# Side-chain replacements in a minibinder against a Dickeya tail fiber assembly protein

The site on this Dickeya tail fiber assembly protein posed a mixed chemical problem. A helix presented aromatic and aliphatic side chains alongside polar ones, while a neighbouring strand and loop exposed backbone groups. A binder had to cover the greasy surface while compensating any polar groups it took away from water.

Target sequence: MFYATDTGFTLECISNKQVPVTDEVWSELIQGQASGMVITTDHNGYPVLINAPQLTSSQAVANAQAMKSKLLSDAALVIAPFQDAVDLGMATDREVTLLAEWRNYRVLLNRVDTSTAPDITWPAPPAA

The starting design was a 63-residue minibinder that faced the site with its first and third helices.

Starting sequence: MSPEFLKLFRQMYKLFKAVDPEYGEEFKREVEKKIKGKSNKEQMRILQDQLQKFQVWLPLRNQ

The two are predicted to dock like this:
């Protein structure tokens, strides 16, 4: 195996920037990458594993805000037909129960403080 | 098919299957299909192409 940042792993040397990598080292690097680590190079160009870079506080907050918005939208789509069934006097006992569970979930979801990202405890949605 | 090809094919299959069993089985099927009637050089190119495909796929798997 041969490695450079711009080529990745190749079976033959295709660039003078590549370094040789044994099959065992290649296997270790790929398994680390599969588990969420990142391949980088040392000062001699040899590939090594590092932990994935953490998001900035700003990036983590933005991701949490997008997730909260998505989950609120999903909940609204589930609640609307159950609420209609209740309003029309057509709801089954199960629909009344699911409506209550989904509305409680939505209340807890609205209370999530995304400014504490990534340290957020998300409420679990009701089982369907 | 060369001894080098067999060694690399077995190593790639073992590793890809350890990462994702379905990917490993598809890799095996694709290689076995594509190498029929090919020279040793063409068979090694098939493995090189499969390695590049895997390296593109692997980061997307984790998203």
């Amino acid at each position: 195996m041969f490695y450079a940042t711009d080529t990745g792993f190749t079976l033959e040397c295709i660039s003078n920037k590549q370094v040789p990598v044994t099959d065992e080292v290649w296997s270790e690097l790929i398994q680390g990458q599969a588990s969420g680590m990142v391949i980088t190079t040392d000062h001699n160009g040899y590939p090594v594993l590092i932990n994935a870079p953490q998001l900035t506080s700003s990036q983590a907050v933005a991701n949490a805000q997008a997730m909260k918005s998505k989950l609120l939208s999903d909940a609204a789509l589930v609640i609307a037909p159950f609420q209609d069934a209740v309003d029309l006097g057509m709801a089954t006992d199960r629909e009344v129960t699911l409506l209550a569970e989904w509305r409680n979930y939505r209340v807890l979801l609205n209370r999530v403080d995304t400014s504490t990202a990534p340290d957020i405890t998300w409420p679990a949605p009701p089982a369907a | 098919m060369s001894p080098e090809f067999l060694k690399l094919f077995r190593q790639m299959y073992k590793l890809f299957k350890a990462v994702d069993p379905e990917y490993g089985e598809e890799f095996k099927r694709e290689v076995e299909k594509k190498i029929k009637g090919k020279s040793n050089k063409e068979q090694m190119r098939i493995l090189q192409d499969q390695l590049q495909k895997f390296q593109v796929w692997l980061p997307l798997r984790n998203q």

All structures and outcomes here were computed rather than measured, so real binding may differ. Each variant was built on and compared with the baseline, meaning the best design up to that point.

## N62→L

Near the end of binder helix 3, N62→L was predicted to be tolerated. The asparagine had no consistent partner, whereas leucine rested against target A34. This added contact at the rim brought no clear benefit, and the baseline kept N62.

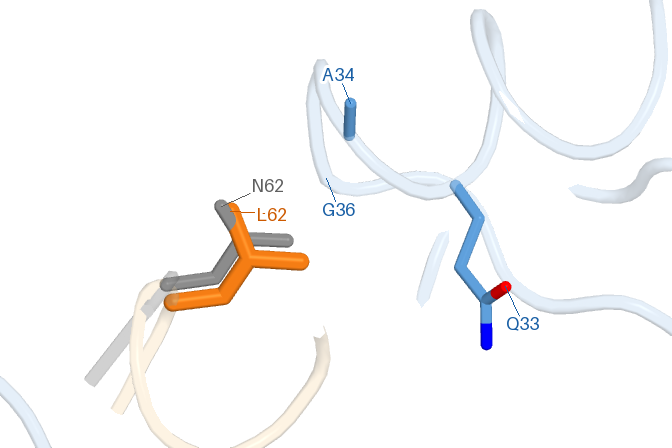
N62→L near target Q33, A34 and G36, with the old side chain in gray, the new one in orange and target residues in blue. Each close-up shows one of several predicted models, with close polar atoms joined by dashes; the description keeps to bonds found in a majority of the models.

## L58→F

The helix 3 replacement L58→F was predicted to be damaging. Leucine had fitted against I30, Q33 and A34 of the target helix, but with phenylalanine the binder could not be placed reliably. The rigid ring may have suited that surface less well despite being hydrophobic. L58 stayed.

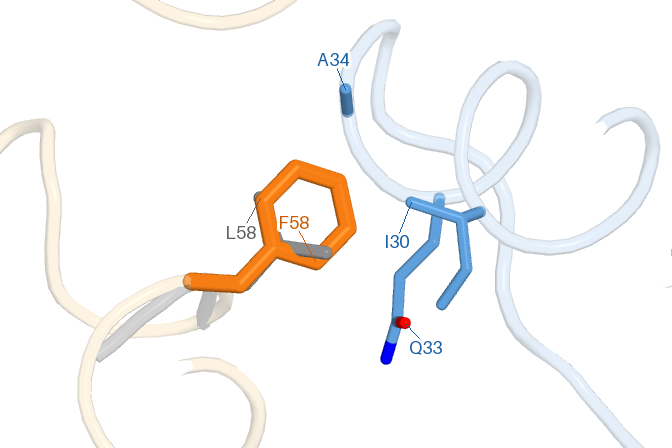
L58→F overlaid on the baseline pose beside target I30, Q33 and A34.

## Q48→E

Earlier in helix 3, Q48→E was predicted to be advantageous. Glutamine had touched only target L11. Glutamate kept that contact, reached target T10 and formed a hydrogen bond to the backbone of target L11. A carboxylate is a good acceptor for an exposed backbone NH, which may have helped in this design. E48 entered the baseline.

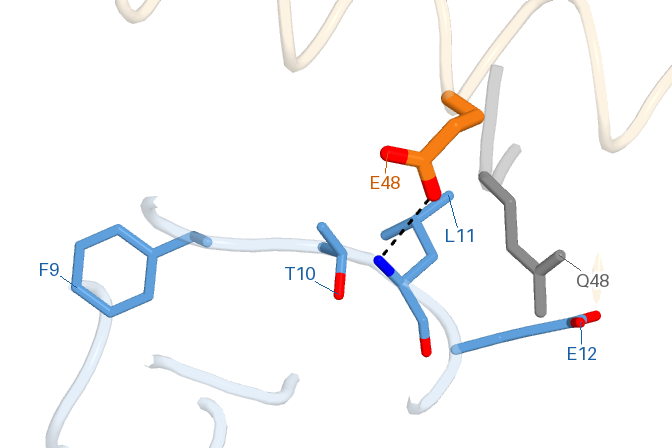
Q48→E beside target F9, T10, L11 and E12.

## L15→F

In binder helix 1, L15→F was predicted to be severely damaging. Leucine had lain against target W26, S27, I30 and Q31, and the variant had no dependable bound arrangement. With the two helices so close, there was probably too little room for an aromatic ring. The replacement was dropped.

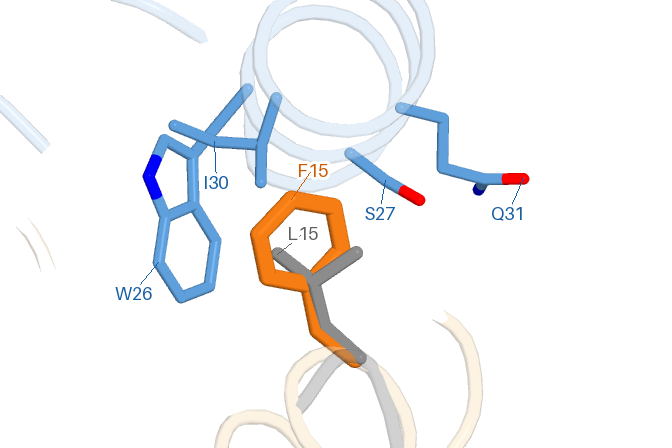
L15→F overlaid on the baseline pose against target W26, S27, I30 and Q31.

## Q11→L

Q11→L, also in helix 1, was predicted to be advantageous. Glutamine had touched target D23 and hydrogen-bonded to it. Leucine gave up the bond but stayed against D23 and also reached target W26. Covering the tryptophan plausibly outweighed a polar interaction that had to compete with water. The leucine was carried forward.

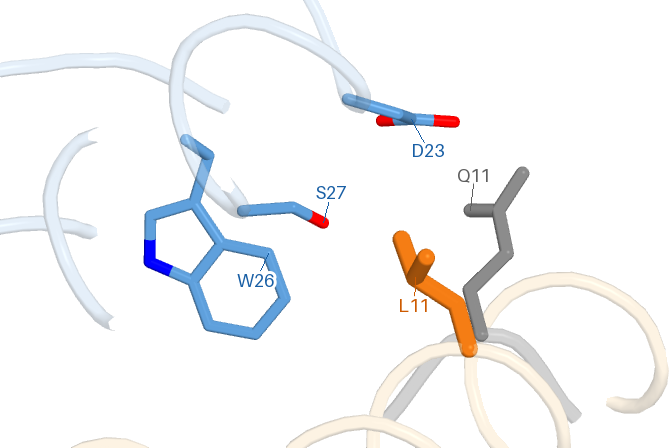
Q11→L with target D23, W26 and S27.

## L58→S

The prediction for L58→S in helix 3 was strongly damaging. In this baseline leucine sat against target Q33 and A34, while serine only grazed Q33. The small hydroxyl side chain probably left this end of the target helix poorly covered, and leucine was retained.

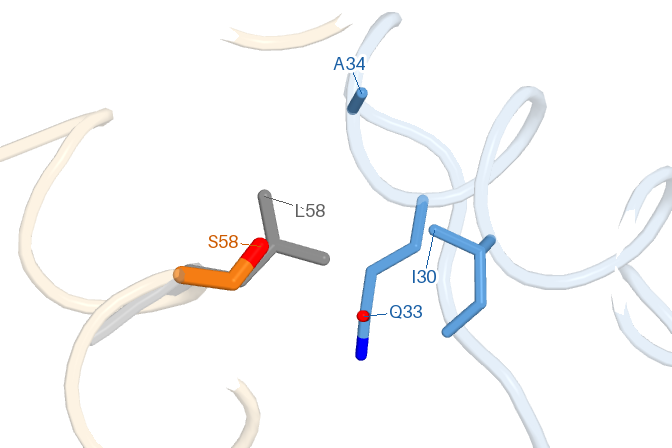
L58→S near target I30, Q33 and A34.

## E48→R

Reversing a helix 3 charge with E48→R was predicted to be severely damaging. Glutamate had contacted target T10 and L11 and bonded to the latter's backbone, but no trustworthy complex emerged with arginine. Its side chain cannot accept that hydrogen bond, and its length or positive charge may also have been hard to accommodate. E48 remained.

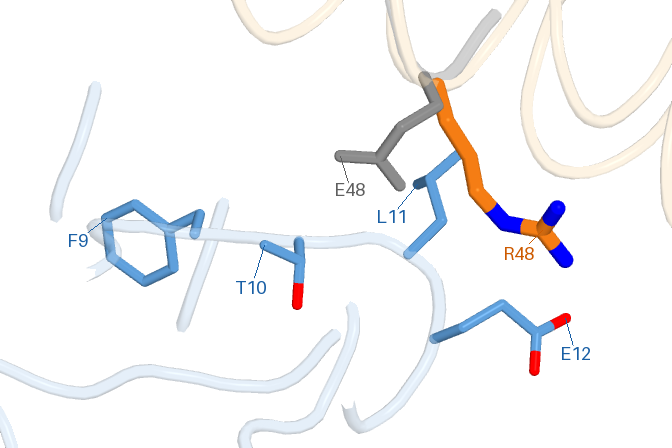
E48→R overlaid on the baseline pose near target F9, T10, L11 and E12.

## L58→I

L58→I, an exchange between isomers, was predicted to be damaging and was not kept. Both side chains met target Q33 and A34, so the contacts did not explain the difference. Isoleucine branches closer to the backbone, which could have altered the fit or made helix 3 less favorable.

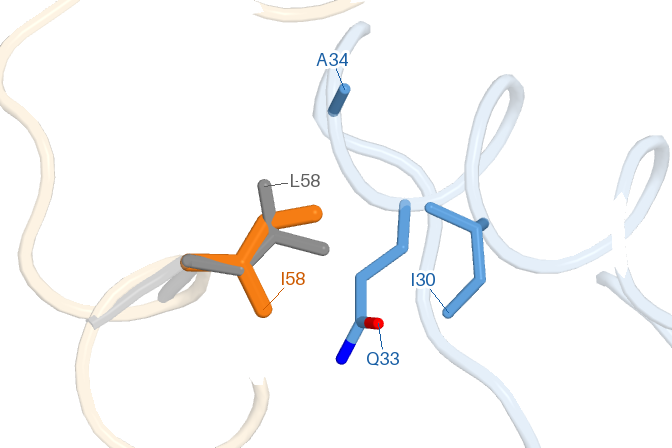
L58→I beside target I30, Q33 and A34.

## E48→N + L51→A + Q52→R

Together, the helix 3 replacements E48→N + L51→A + Q52→R were predicted to be highly damaging. In the baseline, binder E48 engaged target T10 and L11, and binder Q52 bonded to the backbone of target F9. Binder L51 nestled among target M1, F9, T10, L11 and W26.

The variant's position on the target was uncertain. Shortening so central a leucine could have left a cavity, but the three effects could not be separated. None was adopted.

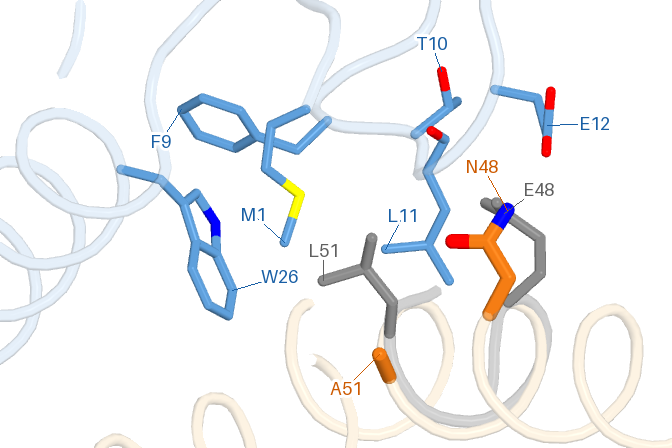
E48→N and L51→A overlaid on the baseline pose among target M1, F9, T10, L11, E12 and W26.

## L15→V

Shortening a helix 1 side chain with L15→V was predicted to be advantageous. Valine preserved the contacts with target W26, S27 and I30 but no longer reached Q31, and binder M12 lost its contact with target W26. The gain therefore did not come from additional partners. Taken with the phenylalanine result, it suggested that a compact side chain let the helices sit together more comfortably. V15 joined the baseline.

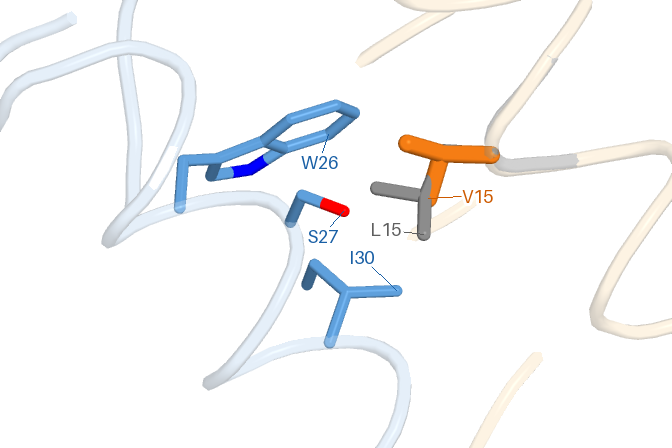
L15→V against target W26, S27 and I30.

## L58→D

Placing an acid in helix 3 through L58→D was predicted to be severely damaging. Leucine's packing against target Q33 and A34 dwindled to a glancing touch on Q33. Elsewhere, the baseline's salt bridge from binder K7 to target D23 disappeared, as did the bond from binder R61 to the backbone of target A34.

New contacts of binder M12 with target W26 and binder L60 with target A34 did not compensate. Like serine, aspartate was probably too short and polar for this patch, and L58 stayed.

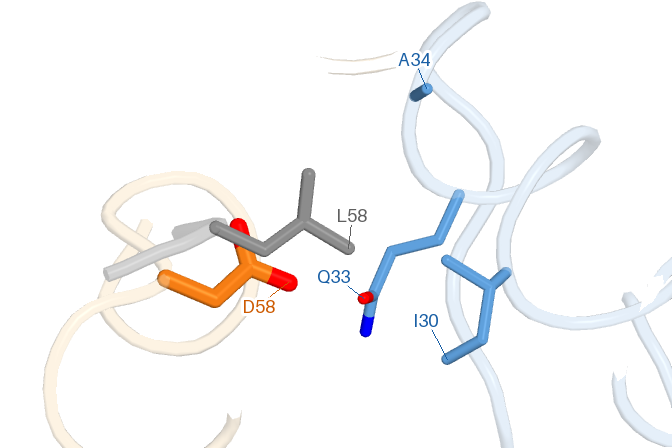
L58→D near target I30, Q33 and A34.

## M1→S + K7→R + K33→R

The binder combination M1→S + K7→R + K33→R was predicted to be advantageous. Position 1, in the terminal loop, and position 33, in helix 2, had no persistent target contact before or after. In helix 1, arginine maintained lysine's salt bridge to target D23, and farther away binder N62 gained a hydrogen bond to the backbone of target Q33.

Arginine's flat guanidinium group pairs well with a carboxylate, but no variant isolated its contribution. All three replacements passed into the baseline.

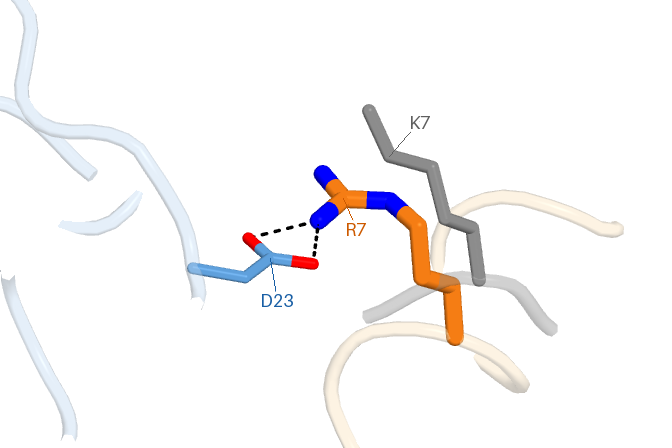
K7→R beside target D23.

## E48→T

E48→T in helix 3 was predicted to be tolerated. Threonine merely brushed target L11, giving up glutamate's backbone hydrogen bond and its contact with target T10. Those interactions seemed dispensable in this baseline, suggesting that arginine's earlier penalty involved more than a missing bond. With nothing gained, E48 was kept.

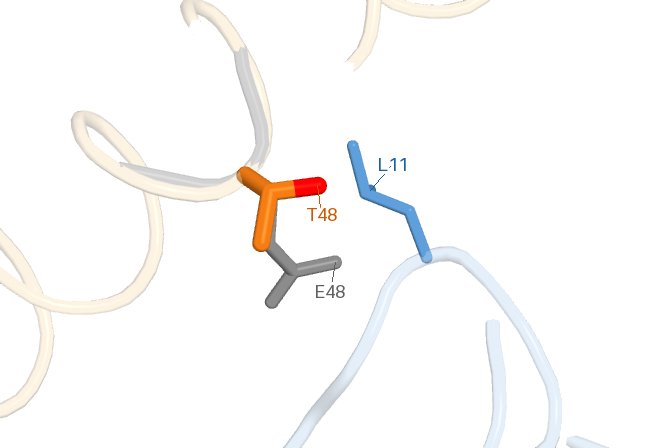
E48→T next to target L11.

## Q52→F

An aromatic replacement in helix 3, Q52→F, was predicted to be tolerated. Glutamine had bonded to the backbone of target F9, whereas phenylalanine found no lasting partner. Binder Q55, which also bonded to that target residue's backbone in the baseline, may have sufficed to hold the strand. The baseline was unchanged.

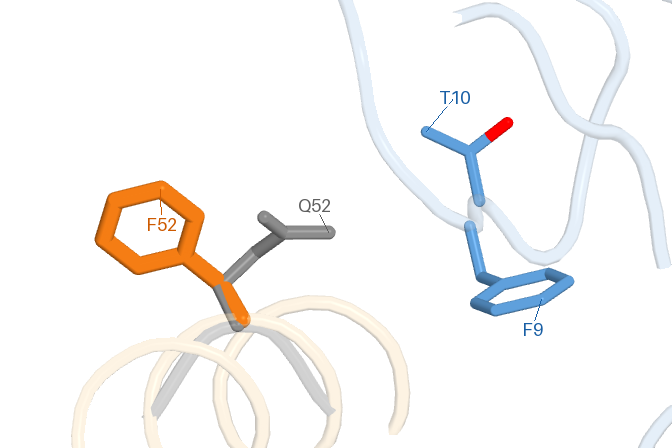
Q52→F near target F9 and T10.

## V15→I + L58→F + P59→V

Spanning helices 1 and 3, V15→I + L58→F + P59→V was predicted to be damaging. Isoleucine still met target W26, S27 and I30, and phenylalanine still met target Q33 and A34. Where proline had skimmed target Q33, valine lay against target M67 and W122. Binder Q52 gained packing and a hydrogen bond with target K70, and binder V56 reached target L71, but binder N62 lost its bond to target Q33.

The broader footprint was thus no improvement. L58→F had been unfavorable alone and may have contributed again, although its share here was unknown. The set was discarded.

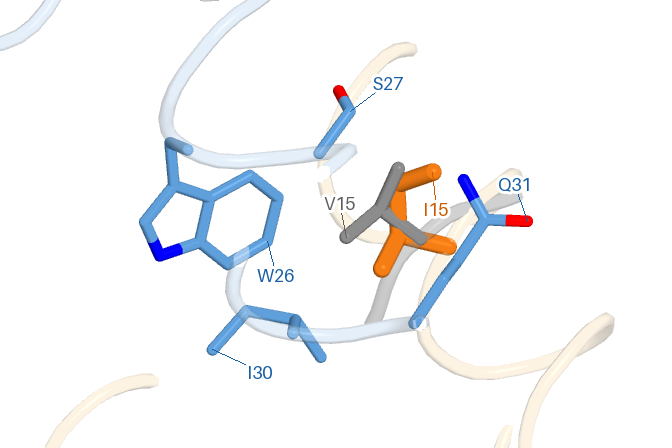
V15→I against target W26, S27, I30 and Q31.

## Q55→M + L58→Y + R61→V

The helix 3 set Q55→M + L58→Y + R61→V was predicted to be damaging. Methionine stayed against target F9 and added I30, but sacrificed glutamine's bond to the F9 backbone. Tyrosine kept target A34 while losing Q33, and position 61 traded a faint touch on target A34 for one on W122. Binder L47 picked up target L11, while the bond from binder N62 to target Q33 vanished.

Extra nonpolar contact may have failed to repay the lost hydrogen bonds, though no single replacement could be blamed. None was carried forward.

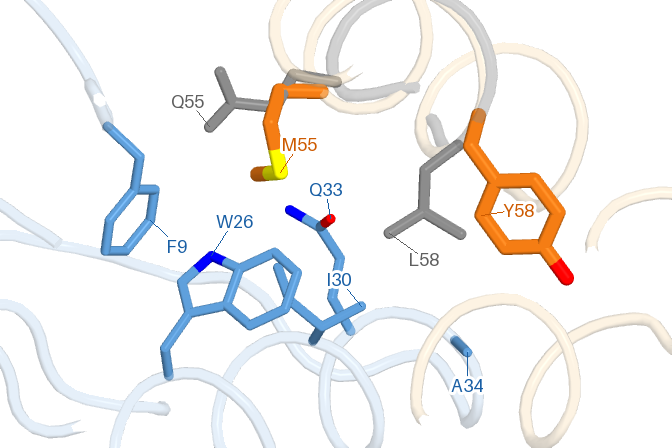
Q55→M and L58→Y with target F9, W26, I30, Q33 and A34.

## E48→Q

Restoring the starting residue with E48→Q was predicted to be tolerated. Glutamine touched target L11 without glutamate's backbone bond or its contact with target T10. Glutamate's earlier advantage therefore seemed to depend on context, perhaps fading once helix 1 fitted better. The baseline retained E48.

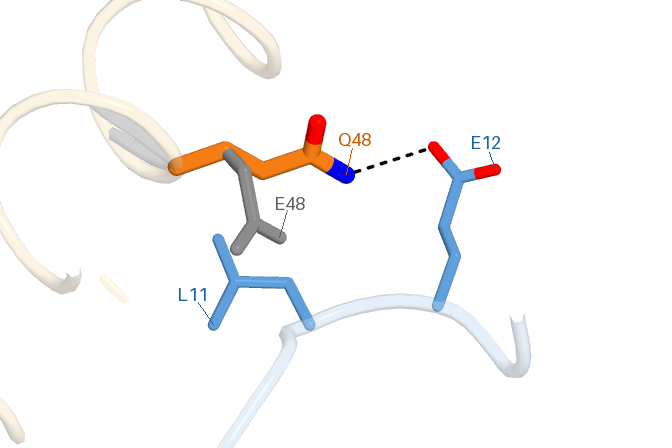
E48→Q beside target L11 and E12.

## V15→M + V19→D + Q55→I

Changing both contacting helices with V15→M + V19→D + Q55→I was predicted to be strongly damaging. Binder V15 had rested on target W26, S27 and I30, binder V19 on target A34, and binder Q55 on target F9. The variant yielded no reliable binding geometry. Crowding by methionine, a charge beside the alanine and the loss of glutamine's hydrogen-bonding amide were all plausible causes, but they could not be told apart. The baseline stood.

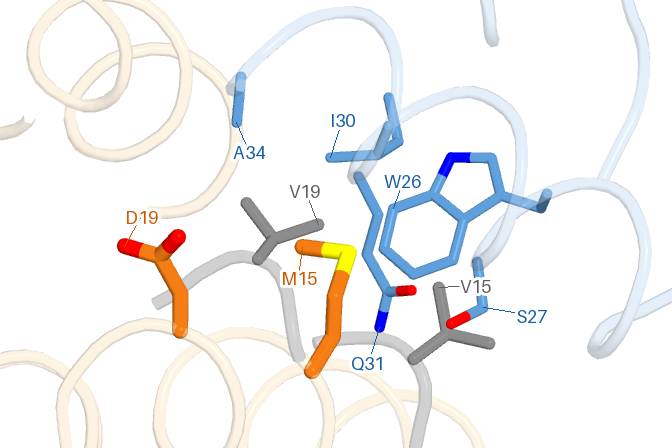
V15→M and V19→D near target W26, S27, I30, Q31 and A34.

## V19→Y

In helix 1, V19→Y was predicted to be severely damaging. Tyrosine contacted target A34 just as valine had, so the contacts alone gave no explanation. Its much larger ring may have hindered the close approach of the helices. V19 was retained.

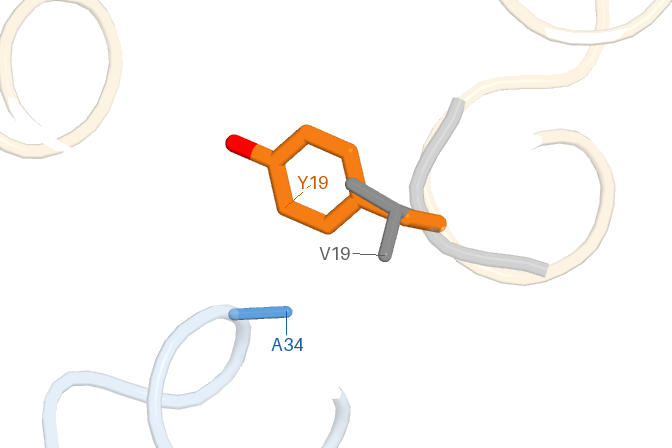
V19→Y beside target A34.

## What the predictions favored at this site

The best design overall carried M1→S + K7→R + Q11→L + L15→V + K33→R + Q48→E. It was predicted to be far better than the start, and its interface was modelled with confidence.

Final sequence: SSPEFLRLFRLMYKVFKAVDPEYGEEFKREVERKIKGKSNKEQMRILEDQLQKFQVWLPLRNQ

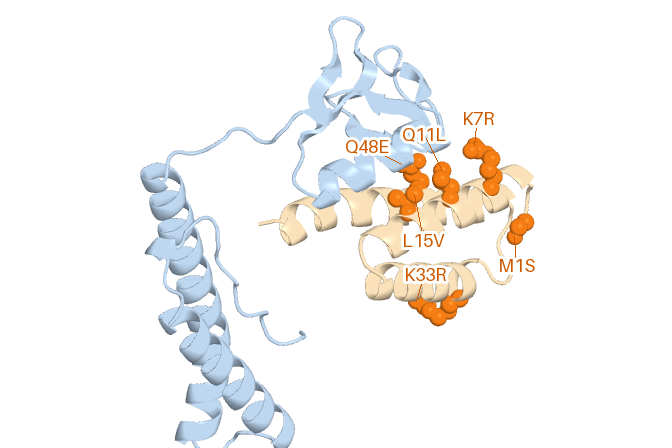
The whole final complex, with the target in pale blue, the binder in pale orange and side chains that differ from the start as orange spheres.

The predictions favored a closely fitted hydrophobic face over target W26, I30 and A34. On binder helix 1, this meant leucine at 11 and compact valines at 15 and 19. On helix 3, leucine at 58 outperformed every alternative tried. Binder L51 bridged the target's strand and helix, although it was never changed alone. Binder L8, F16 and F54 completed the face but went untested.

Around this core, the favored design placed a positive side chain at binder position 7 opposite target D23, and offered the target backbone hydrogen-bonding partners at binder positions 48, 52, 55 and 62. Several of these were forgiving: position 48 accepted glutamine or threonine in the later baseline, 52 accepted phenylalanine, and 62 accepted leucine in the starting design.

The predictions argued against aromatic bulk at binder positions 15, 19 and 58, short polar residues at 58, and arginine at 48. Overall, they favored side chains of suitable size and shape over those that simply reached more of the target.